# Nanobody side chains on a helical face of a DUF1844 protein

The surface covered by this nanobody belonged to a bacterial DUF1844 domain-containing protein. It was mostly helical, with a little loop, and it mixed leucines and a methionine with small polar residues and some charged ones. All structures and binding outcomes here came from computational prediction, and none was measured in an experiment.

Target sequence: MSESSTNKDCATKAQDTDKAAEKNSCQLPEITFSTFILSLASSTLVQLGEVPNPVSGVIEPNPELAKHAIDTLAMLEEKTRKGLDENEKQMLHSLLYELKMKYVCLCDKLNNA

Starting nanobody: QLQLVESGGGLVQAGGSMRLSCAASGSIIFSTMGWHRQAPGKQRELVAAIVGGETEYDDSVKGRFTISRDNTKNTVYLQMNSLKVEDTAVYYCARSLFYNDPEIYWGQGTQVTVSS

Folding the sequences together gives this model.
């Protein structure tokens, strides 16, 4: 197994004397509302064709899946409106605005094709 | 072309304060932004990171350093207080394009020197 900076993530094994204990080499980030929403936004960017698909390595827009992901984030914004702190509200609102604008641009490109 | 431009470094006395800035080209709203440092003869190490308002700090700087971001200016800051001689290093701004992007983009670095 070759060594690289990425082989220290949770897919890497080796000597593990502390299974449930914190380790410096293979620990997932703590999940929070912000990191969860950013993960969904990152997947949406892939579907919008803004970043490469991590499996294929190429830009492959999928407007139907992008719309679905944006609608999911919009539903989460509505359902969580009373429970978010101000930073979370601003982050989610701004992310949705940016994703929706990218979706409009994508649809315009595809309609002109 | 993605660019990160650090500023604010220089010479400071131990116990003093300094604020670093990192201006990014383009929006940072989807990004993880962070600061790393590299002292002479040492490996580059994470100092602080910020994503979506969440922050993380190396244990050696907790309580002394504060990372913050201004999304309208696409700028990230590192406020460094109670500086120690061991904080002397080149400080690099780092960003991903989006959360969990394995590609990290680096600035040119800015020297921080803490004198006793």
């Amino acid at each position: 197994m070759s060594e690289s900076s990425t082989n220290k993530d949770c897919a890497t094994k080796a000597q593990d004397t502390d299974k449930a204990a914190e380790k410096n080499s293979c620990q997932l980030p703590e999940i929070t509302f912000s990191t969860f929403i950013l993960s969904l936004a990152s997947s949406t960017l892939v579907q919008l064709g803004e970043v490469p698909n991590p499996v294929s390595g190429v830009i492959e827009p999928n407007p139907e899946l992008a719309k679905h992901a944006i609608d999911t984030l919009a539903m989460l914004e509505e359902k969580t409106r009373k429970g978010l702190d101000e930073n979370e509200k601003q982050m989610l609102h701004s992310l949705l605005y940016e994703l929706k604008m990218k979706y409009v641009c994508l649809c315009d490109k595809l309609n002109n094709a | 072309q993605l660019q990160l431009v650090e500023s604010g470094g220089g010479l400071v006395q131990a116990g003093g304060s300094m604020r670093l800035s990192c201006a990014a080209s383009g929006s940072i709203i989807f990004s993880t932004m962070g600061w790393h440092r590299q002292a002479p003869g040492k490996q580059r190490e994470l100092v602080a990171a910020i994503v979506g308002g969440e922050t993380e700090y190396d244990d050696s700087v907790k309580g002394r350093f504060t990372i913050s971001r201004d999304n309208t200016k696409n700028t990230v800051y590192l406020q460094m207080n109670s500086l120690k001689v061991e904080d002397t290093a080149v400080y690099y701004c780092a960003r991903s394009l989006f959360y969990n992007d394995p590609e990290i983009y680096w600035g040119q670095g800015t020297q921080v020197t803490v004198s006793s």

Residues are numbered sequentially along each chain, without an antibody numbering scheme. Each trial was built on the running best and compared with it.

## The three binding loops

Trial 1 made F98Y in the binder's CDR3. The starting design could not be placed reliably on the target, so Phe98 had no assignable contacts. The variant was predicted to bind more tightly and became the running best. It took up a defined pose, with Tyr98 against Val51 in a target loop. The added hydroxyl may have suited a partly exposed site while preserving the ring, although no hydrogen bond appeared to explain the gain.

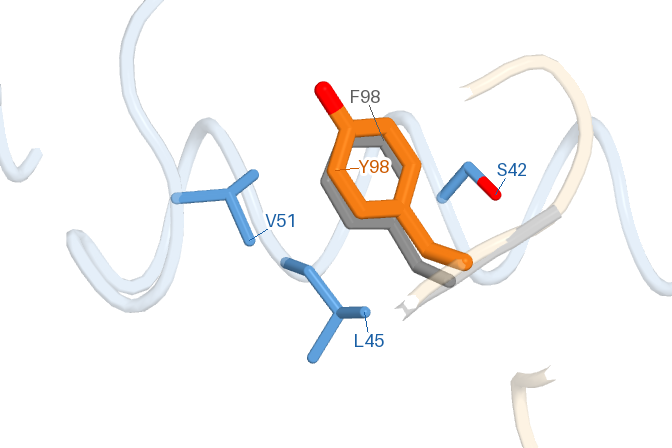
F98Y, with the old side chain in gray, the new one in orange, and target Ser42, Leu45 and Val51 in blue. Here and below, any dashes link polar atoms that lie close in one sampled model; the text counts only contacts that most of the models share.

Trial 2 tried G52S in CDR2, where the glycine grazed target Ser34, Leu38, Asn87 and Met91. Predicted binding was weaker. Ser52 only brushed Leu38 and Met91, the pose shifted, and binder Glu54 lost its packing against target Ser34. There may have been little room for a side chain, or the loop may have needed a backbone shape that glycine adopts most easily.

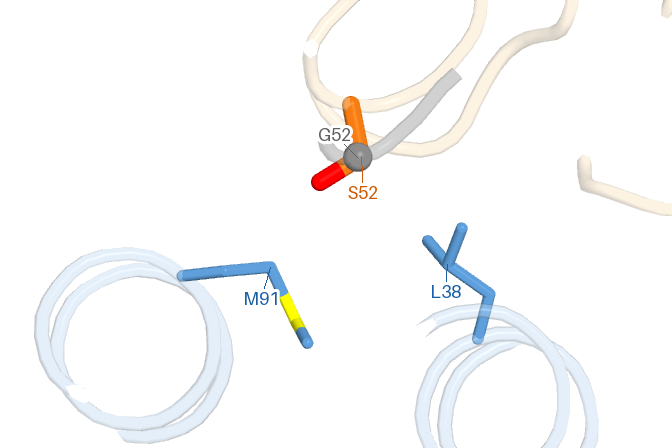
G52S beside target Leu38 and Met91.

Trial 3 combined F30I/Y99T. In CDR1, Phe30 lay against target Ala41, Leu45, Leu95, Glu98, Leu99 and Lys102. In CDR3, Tyr99 rested on target Thr35, Leu38 and Ser39 and made a backbone hydrogen bond to Ser42. This variant was predicted to bind far more weakly and had no reliable pose. Replacing both rings with smaller, branched side chains probably removed much of the packing, but the cost could not be divided between the edits.

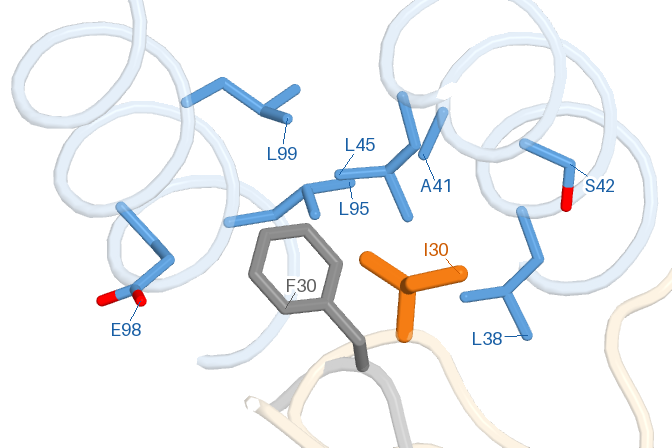
F30I among target Ala41, Leu45, Leu95 and Leu99.

Trial 4, I104V, trimmed a CDR3 residue that had no lasting contact with the target. Predicted binding was essentially unchanged, and Ile104 stayed. The pose moved, but the valine also made no persistent contact, so the missing methyl group probably mattered little.

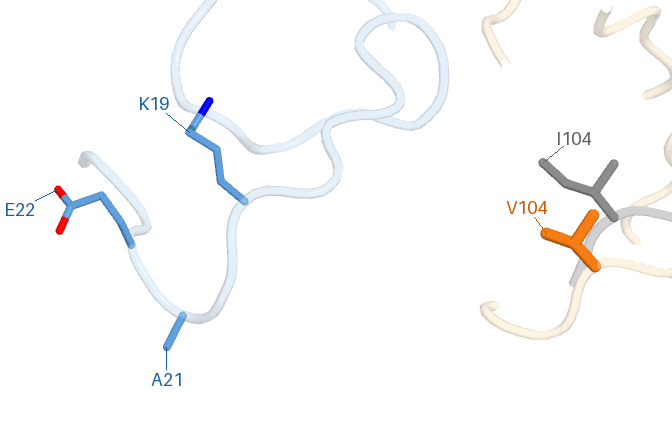
I104V with target Lys19, Ala21 and Glu22.

Trial 5 made F30I/N100P, changing Phe30 in its leucine-rich patch along with CDR3's Asn100, which skimmed target Ser39. The pair was predicted to bind much more weakly, leaving no trustworthy pose to inspect. Loss of the ring was again a suspect. However, proline restricts the backbone and removes an amide hydrogen, so it could have disturbed CDR3 independently.

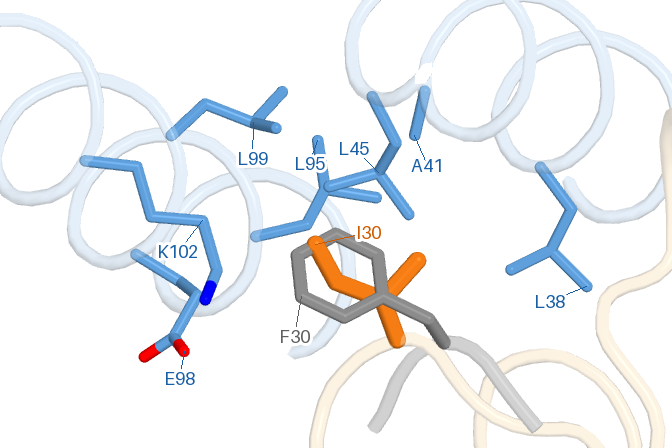
F30I with target Leu38, Leu45, Leu95, Leu99 and Lys102.

Trial 6 introduced S96Y near the base of CDR3, where the serine made no consistent target contact. Binding was predicted to be far weaker, and the nanobody no longer had a dependable placement. No lost contact of Ser96 could explain this. A bulky, rigid ring might have crowded the binder's own loops.

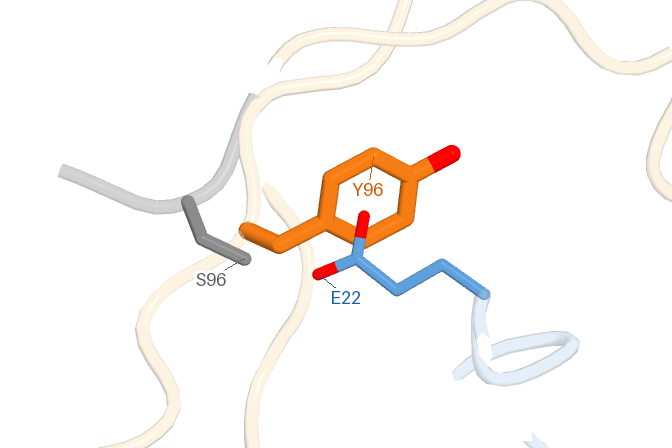
S96Y laid onto the earlier design's pose, with target Glu22.

## CDR2 and CDR3 along the target's helices

Trial 7 put G53V into CDR2, replacing a glycine that had only glancing contact with target Asn87. The variant was predicted to bind far more tightly, and G53V joined F98Y in the running best. Val53 packed against target Ser34, Asn87, Glu88 and Met91 and made a backbone hydrogen bond to Ser34. As the pose shifted, binder Ile29, Val51 and Glu54 lost their packing on target Ser94, Leu38 and Ser34, respectively. Filling this space with a compact nonpolar group apparently outweighed those losses.

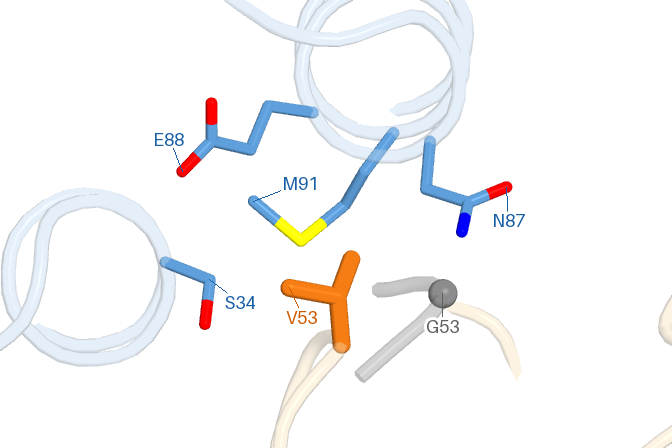
G53V among target Ser34, Asn87, Glu88 and Met91.

Trial 8, Y99V, replaced the ring that covered target Thr35, Leu38 and Ser39. This design was predicted to bind more weakly. Val99 kept the backbone hydrogen bond to target Ser42 but packed only against Leu38, and in the altered pose binder Val53 stopped packing on target Ser34. Valine was probably too short to span the stretch of helix that tyrosine had covered.

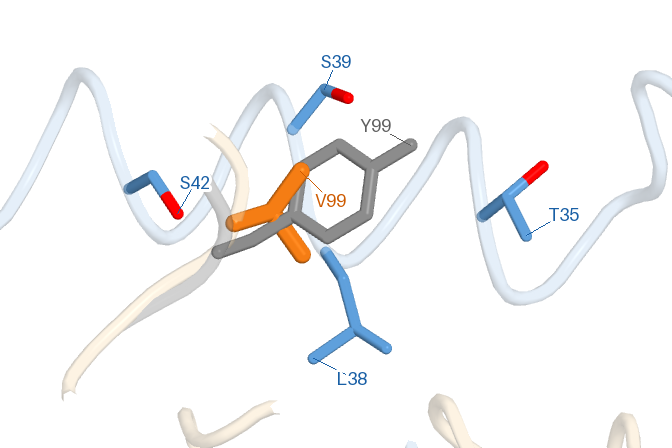
Y99V against target Thr35, Leu38, Ser39 and Ser42.

Trial 9 made V53D at the valine seated among target Ser34, Asn87, Glu88 and Met91. The prediction was for weaker binding. Asp53 hydrogen-bonded to Ser34 and packed on Asn87, but it gave up Glu88 and Met91 and sat near target Asp85. The pose moved, restoring binder Ile29's contact with target Ser94. Repulsion between the aspartates plausibly added to the cost of losing nonpolar packing.

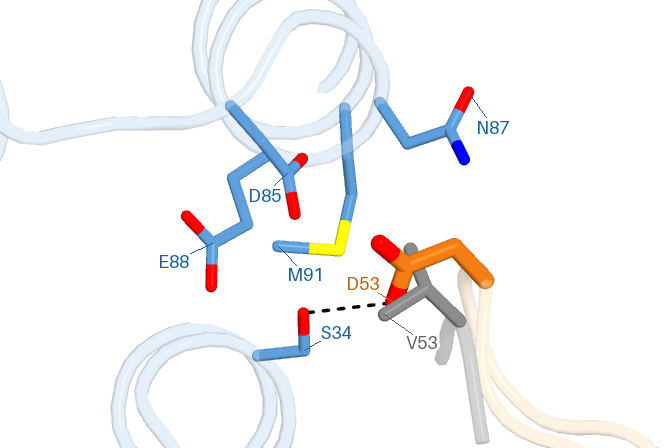
V53D with target Ser34, Asp85, Asn87, Glu88 and Met91.

Trial 10 changed CDR3 with Y98K/P102Q. At this stage Tyr98 leaned on target Ser42 and Val51, while Pro102 had no stable partner on the target. The variant was predicted to bind far more weakly, and its placement was too uncertain to read contacts from. Lysine removed a flat packing surface, and glutamine may have loosened a loop that proline had stiffened. Either or both could have been responsible.

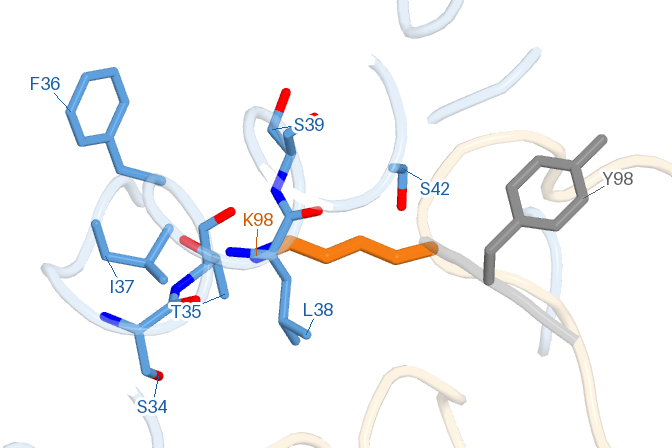
Y98K laid onto the earlier design's pose, with target Thr35, Leu38, Ser39 and Ser42.

Trial 11 combined E54D/S96K. In CDR2, Glu54 packed against and hydrogen-bonded to Thr32 in a target loop, whereas Ser96 still lacked a regular target contact. Together the edits were predicted to tighten binding, and both were carried forward. Asp54 kept both interactions with Thr32, and Lys96 found no steady partner. In the shifted pose, binder Val51 gained a backbone hydrogen bond to target Ser34, while Val53 lost its packing there but kept its own hydrogen bond.

The shorter acid may have drawn CDR2 into a better position, or lysine may have complemented the target's acidic residues from a distance. Neither edit was tested alone. Lysine's flexibility might explain why position 96 accommodated it more readily than tyrosine.

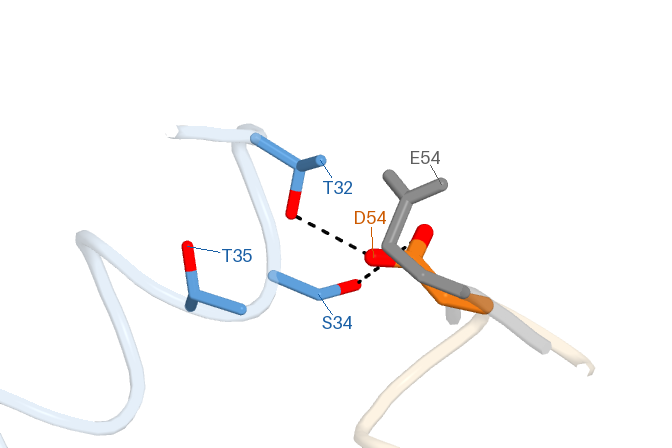
E54D beside target Thr32, Ser34 and Thr35.

## Contacts around target Val51, Glu98 and Asn87

Trial 12, Y98A, removed the ring resting on target Val51. The alanine variant was predicted to bind more weakly. The nanobody shifted so that Ala98 touched target Ser42, while binder Asn100 packed on Ser42, made a backbone hydrogen bond to it, and also bonded to the backbone of target Ser39. These added polar contacts apparently did not make up for the ring's reach to the target loop.

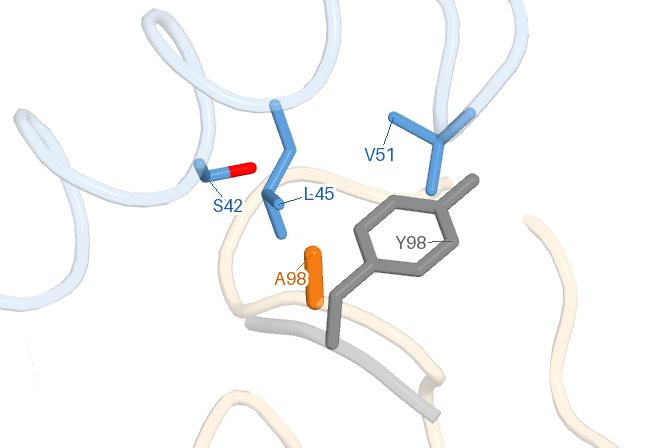
Y98A with target Ser42, Leu45 and Val51.

Trial 13 made I29K in CDR1, where the isoleucine lay on target Leu95 and Glu98. Predicted binding weakened. Lys29 formed a salt bridge with Glu98 and a hydrogen bond to target Ser94, and binder Tyr98 regained target Ser42. However, the packing at position 29 disappeared, and binder Phe30 lost target Lys102. Exposed salt bridges compete with water and often contribute little, so this one was probably a poor exchange for hydrophobic contact.

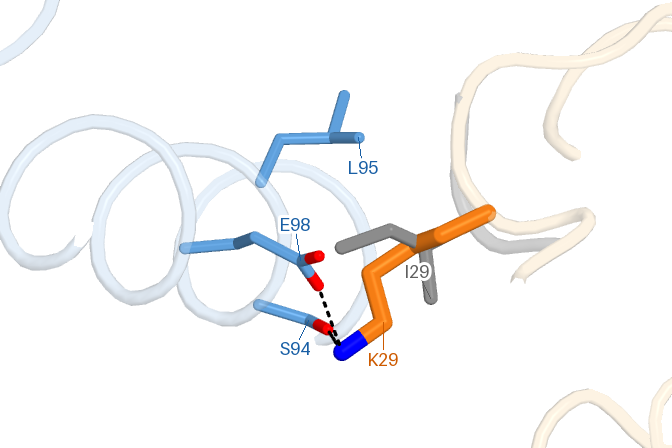
I29K against target Ser94, Leu95 and Glu98.

Trial 14 returned to glycine with V53G, removing the side chain that contacted target Asn87, Glu88 and Met91. The result was predicted to bind more weakly. Gly53 retained only the backbone hydrogen bond to target Ser34. As the pose moved, binder Val51 lost its bond to Ser34 and Ile29 picked up target Ser94. This agreed with trial 7 and suggested that the valine side chain contributed beyond the backbone bond.

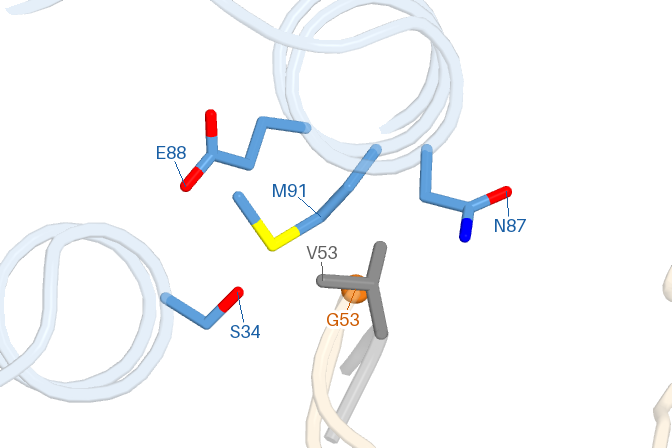
V53G with target Ser34, Asn87, Glu88 and Met91.

Trial 15 tried Y98R at the tyrosine lying against target Val51. Binding was predicted to be weaker. Arg98 still reached Val51, and it both packed on and hydrogen-bonded to target Ser42, so the contacts alone did not explain the decline. A flexible, charged side chain may have cost more to immobilize and strip of water than tyrosine did.

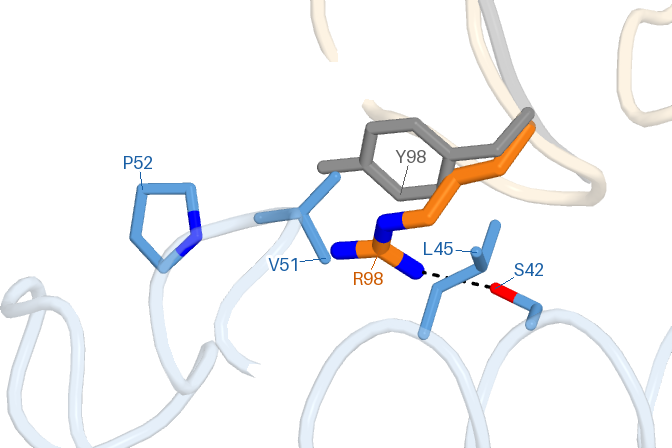
Y98R near target Ser42, Leu45, Val51 and Pro52.

## CDR2 at target Ser34 and CDR1 at the leucine patch

Trial 16, V53Q, placed a longer, neutral polar side chain where valine met target Asn87, Glu88 and Met91. This variant was predicted to bind more weakly. Gln53 held the backbone bond to target Ser34 but packed only on Asn87, and the shifted pose cost binder Val51 its bond to Ser34. Since glutamine is uncharged, the site's preference seemed to involve shape and nonpolar character as well.

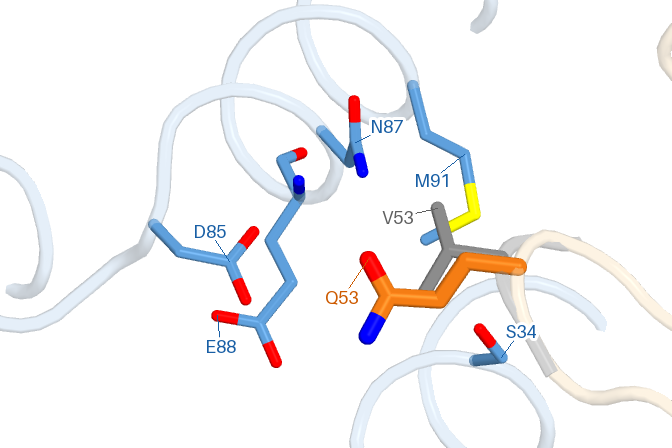
V53Q among target Ser34, Asp85, Asn87, Glu88 and Met91.

Trial 17 made G52V at the glycine that lightly brushed target Ser34, Leu38 and Met91. The design was predicted to bind much more weakly. Val52 packed against Leu38 and Met91, and binder Ile29 and Tyr98 gained target Ser94 and Ser42, respectively. But in the new pose, binder Val51 and Val53 both lost their backbone bonds to target Ser34, and Val53 also left Glu88. As with serine, a side chain here probably displaced CDR2 from the helix.

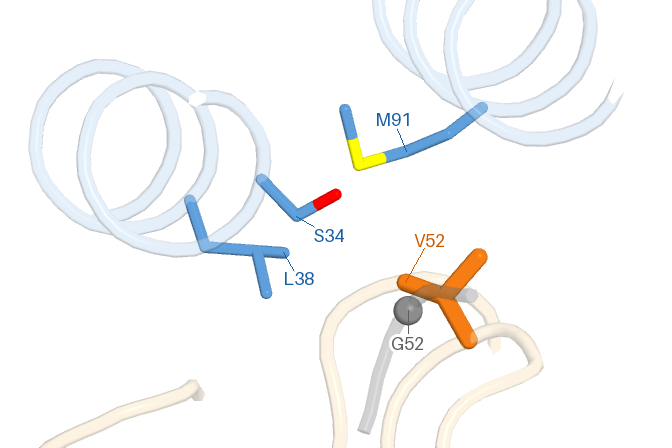
G52V beside target Ser34, Leu38 and Met91.

Trial 18, F30T, replaced the ring that spanned target Ala41, Leu45, Leu95, Glu98, Leu99 and Lys102. Weaker binding was predicted. Thr30 reached only Leu45, and the pose shifted to bring binder Ile29 onto target Ser94. As a single edit, this supported what the paired F30I trials could only suggest: the broad, mostly nonpolar patch seemed to favor a large hydrophobic side chain.

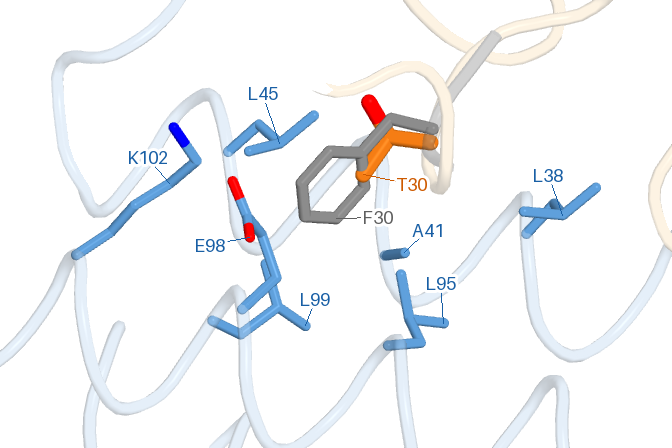
F30T with target Ala41, Leu45, Leu95, Glu98, Leu99 and Lys102.

## The whole interface

The best design overall came from trial 11 and carried G53V/E54D/S96K/F98Y. It was predicted to bind far more tightly than the start, with a confidently modelled interface.

Its sequence: QLQLVESGGGLVQAGGSMRLSCAASGSIIFSTMGWHRQAPGKQRELVAAIVGVDTEYDDSVKGRFTISRDNTKNTVYLQMNSLKVEDTAVYYCARKLYYNDPEIYWGQGTQVTVSS

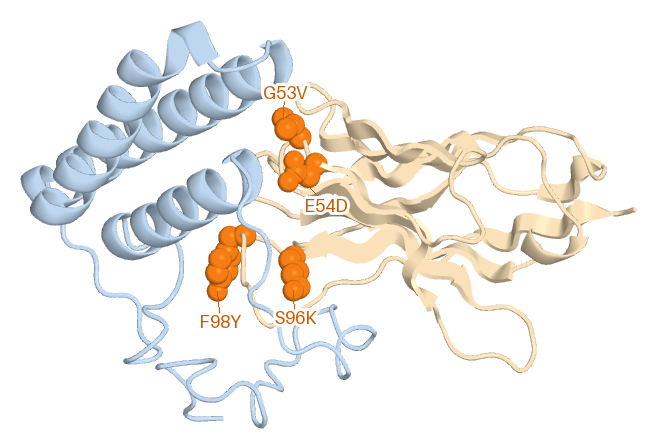
The whole final complex, with the target in pale blue, the binder in pale orange, and side chains that differ from the start as orange spheres.

The predictions favored aromatic and hydrophobic packing from all three loops. In CDR1, that meant Phe30 across the target's leucine patch, with nonpolar Ile29 beside it. In CDR3, it meant Tyr99 along the helix bearing target Leu38, and Tyr98 against target Val51. CDR2 did best with glycine at 52, a compact valine at 53 against target Asn87, Glu88 and Met91, and backbone hydrogen bonds from positions 51 and 53 to target Ser34. Binder Asp54 held target Thr32, although its advantage was seen only together with Lys96.

The predictions argued against shrinking the binder's interface rings, adding a side chain at 52, placing polar or acidic residues at 53, or putting a bulky ring at 96. They also disfavored positive charges at 29 and 98, even when these brought a new hydrogen bond or salt bridge.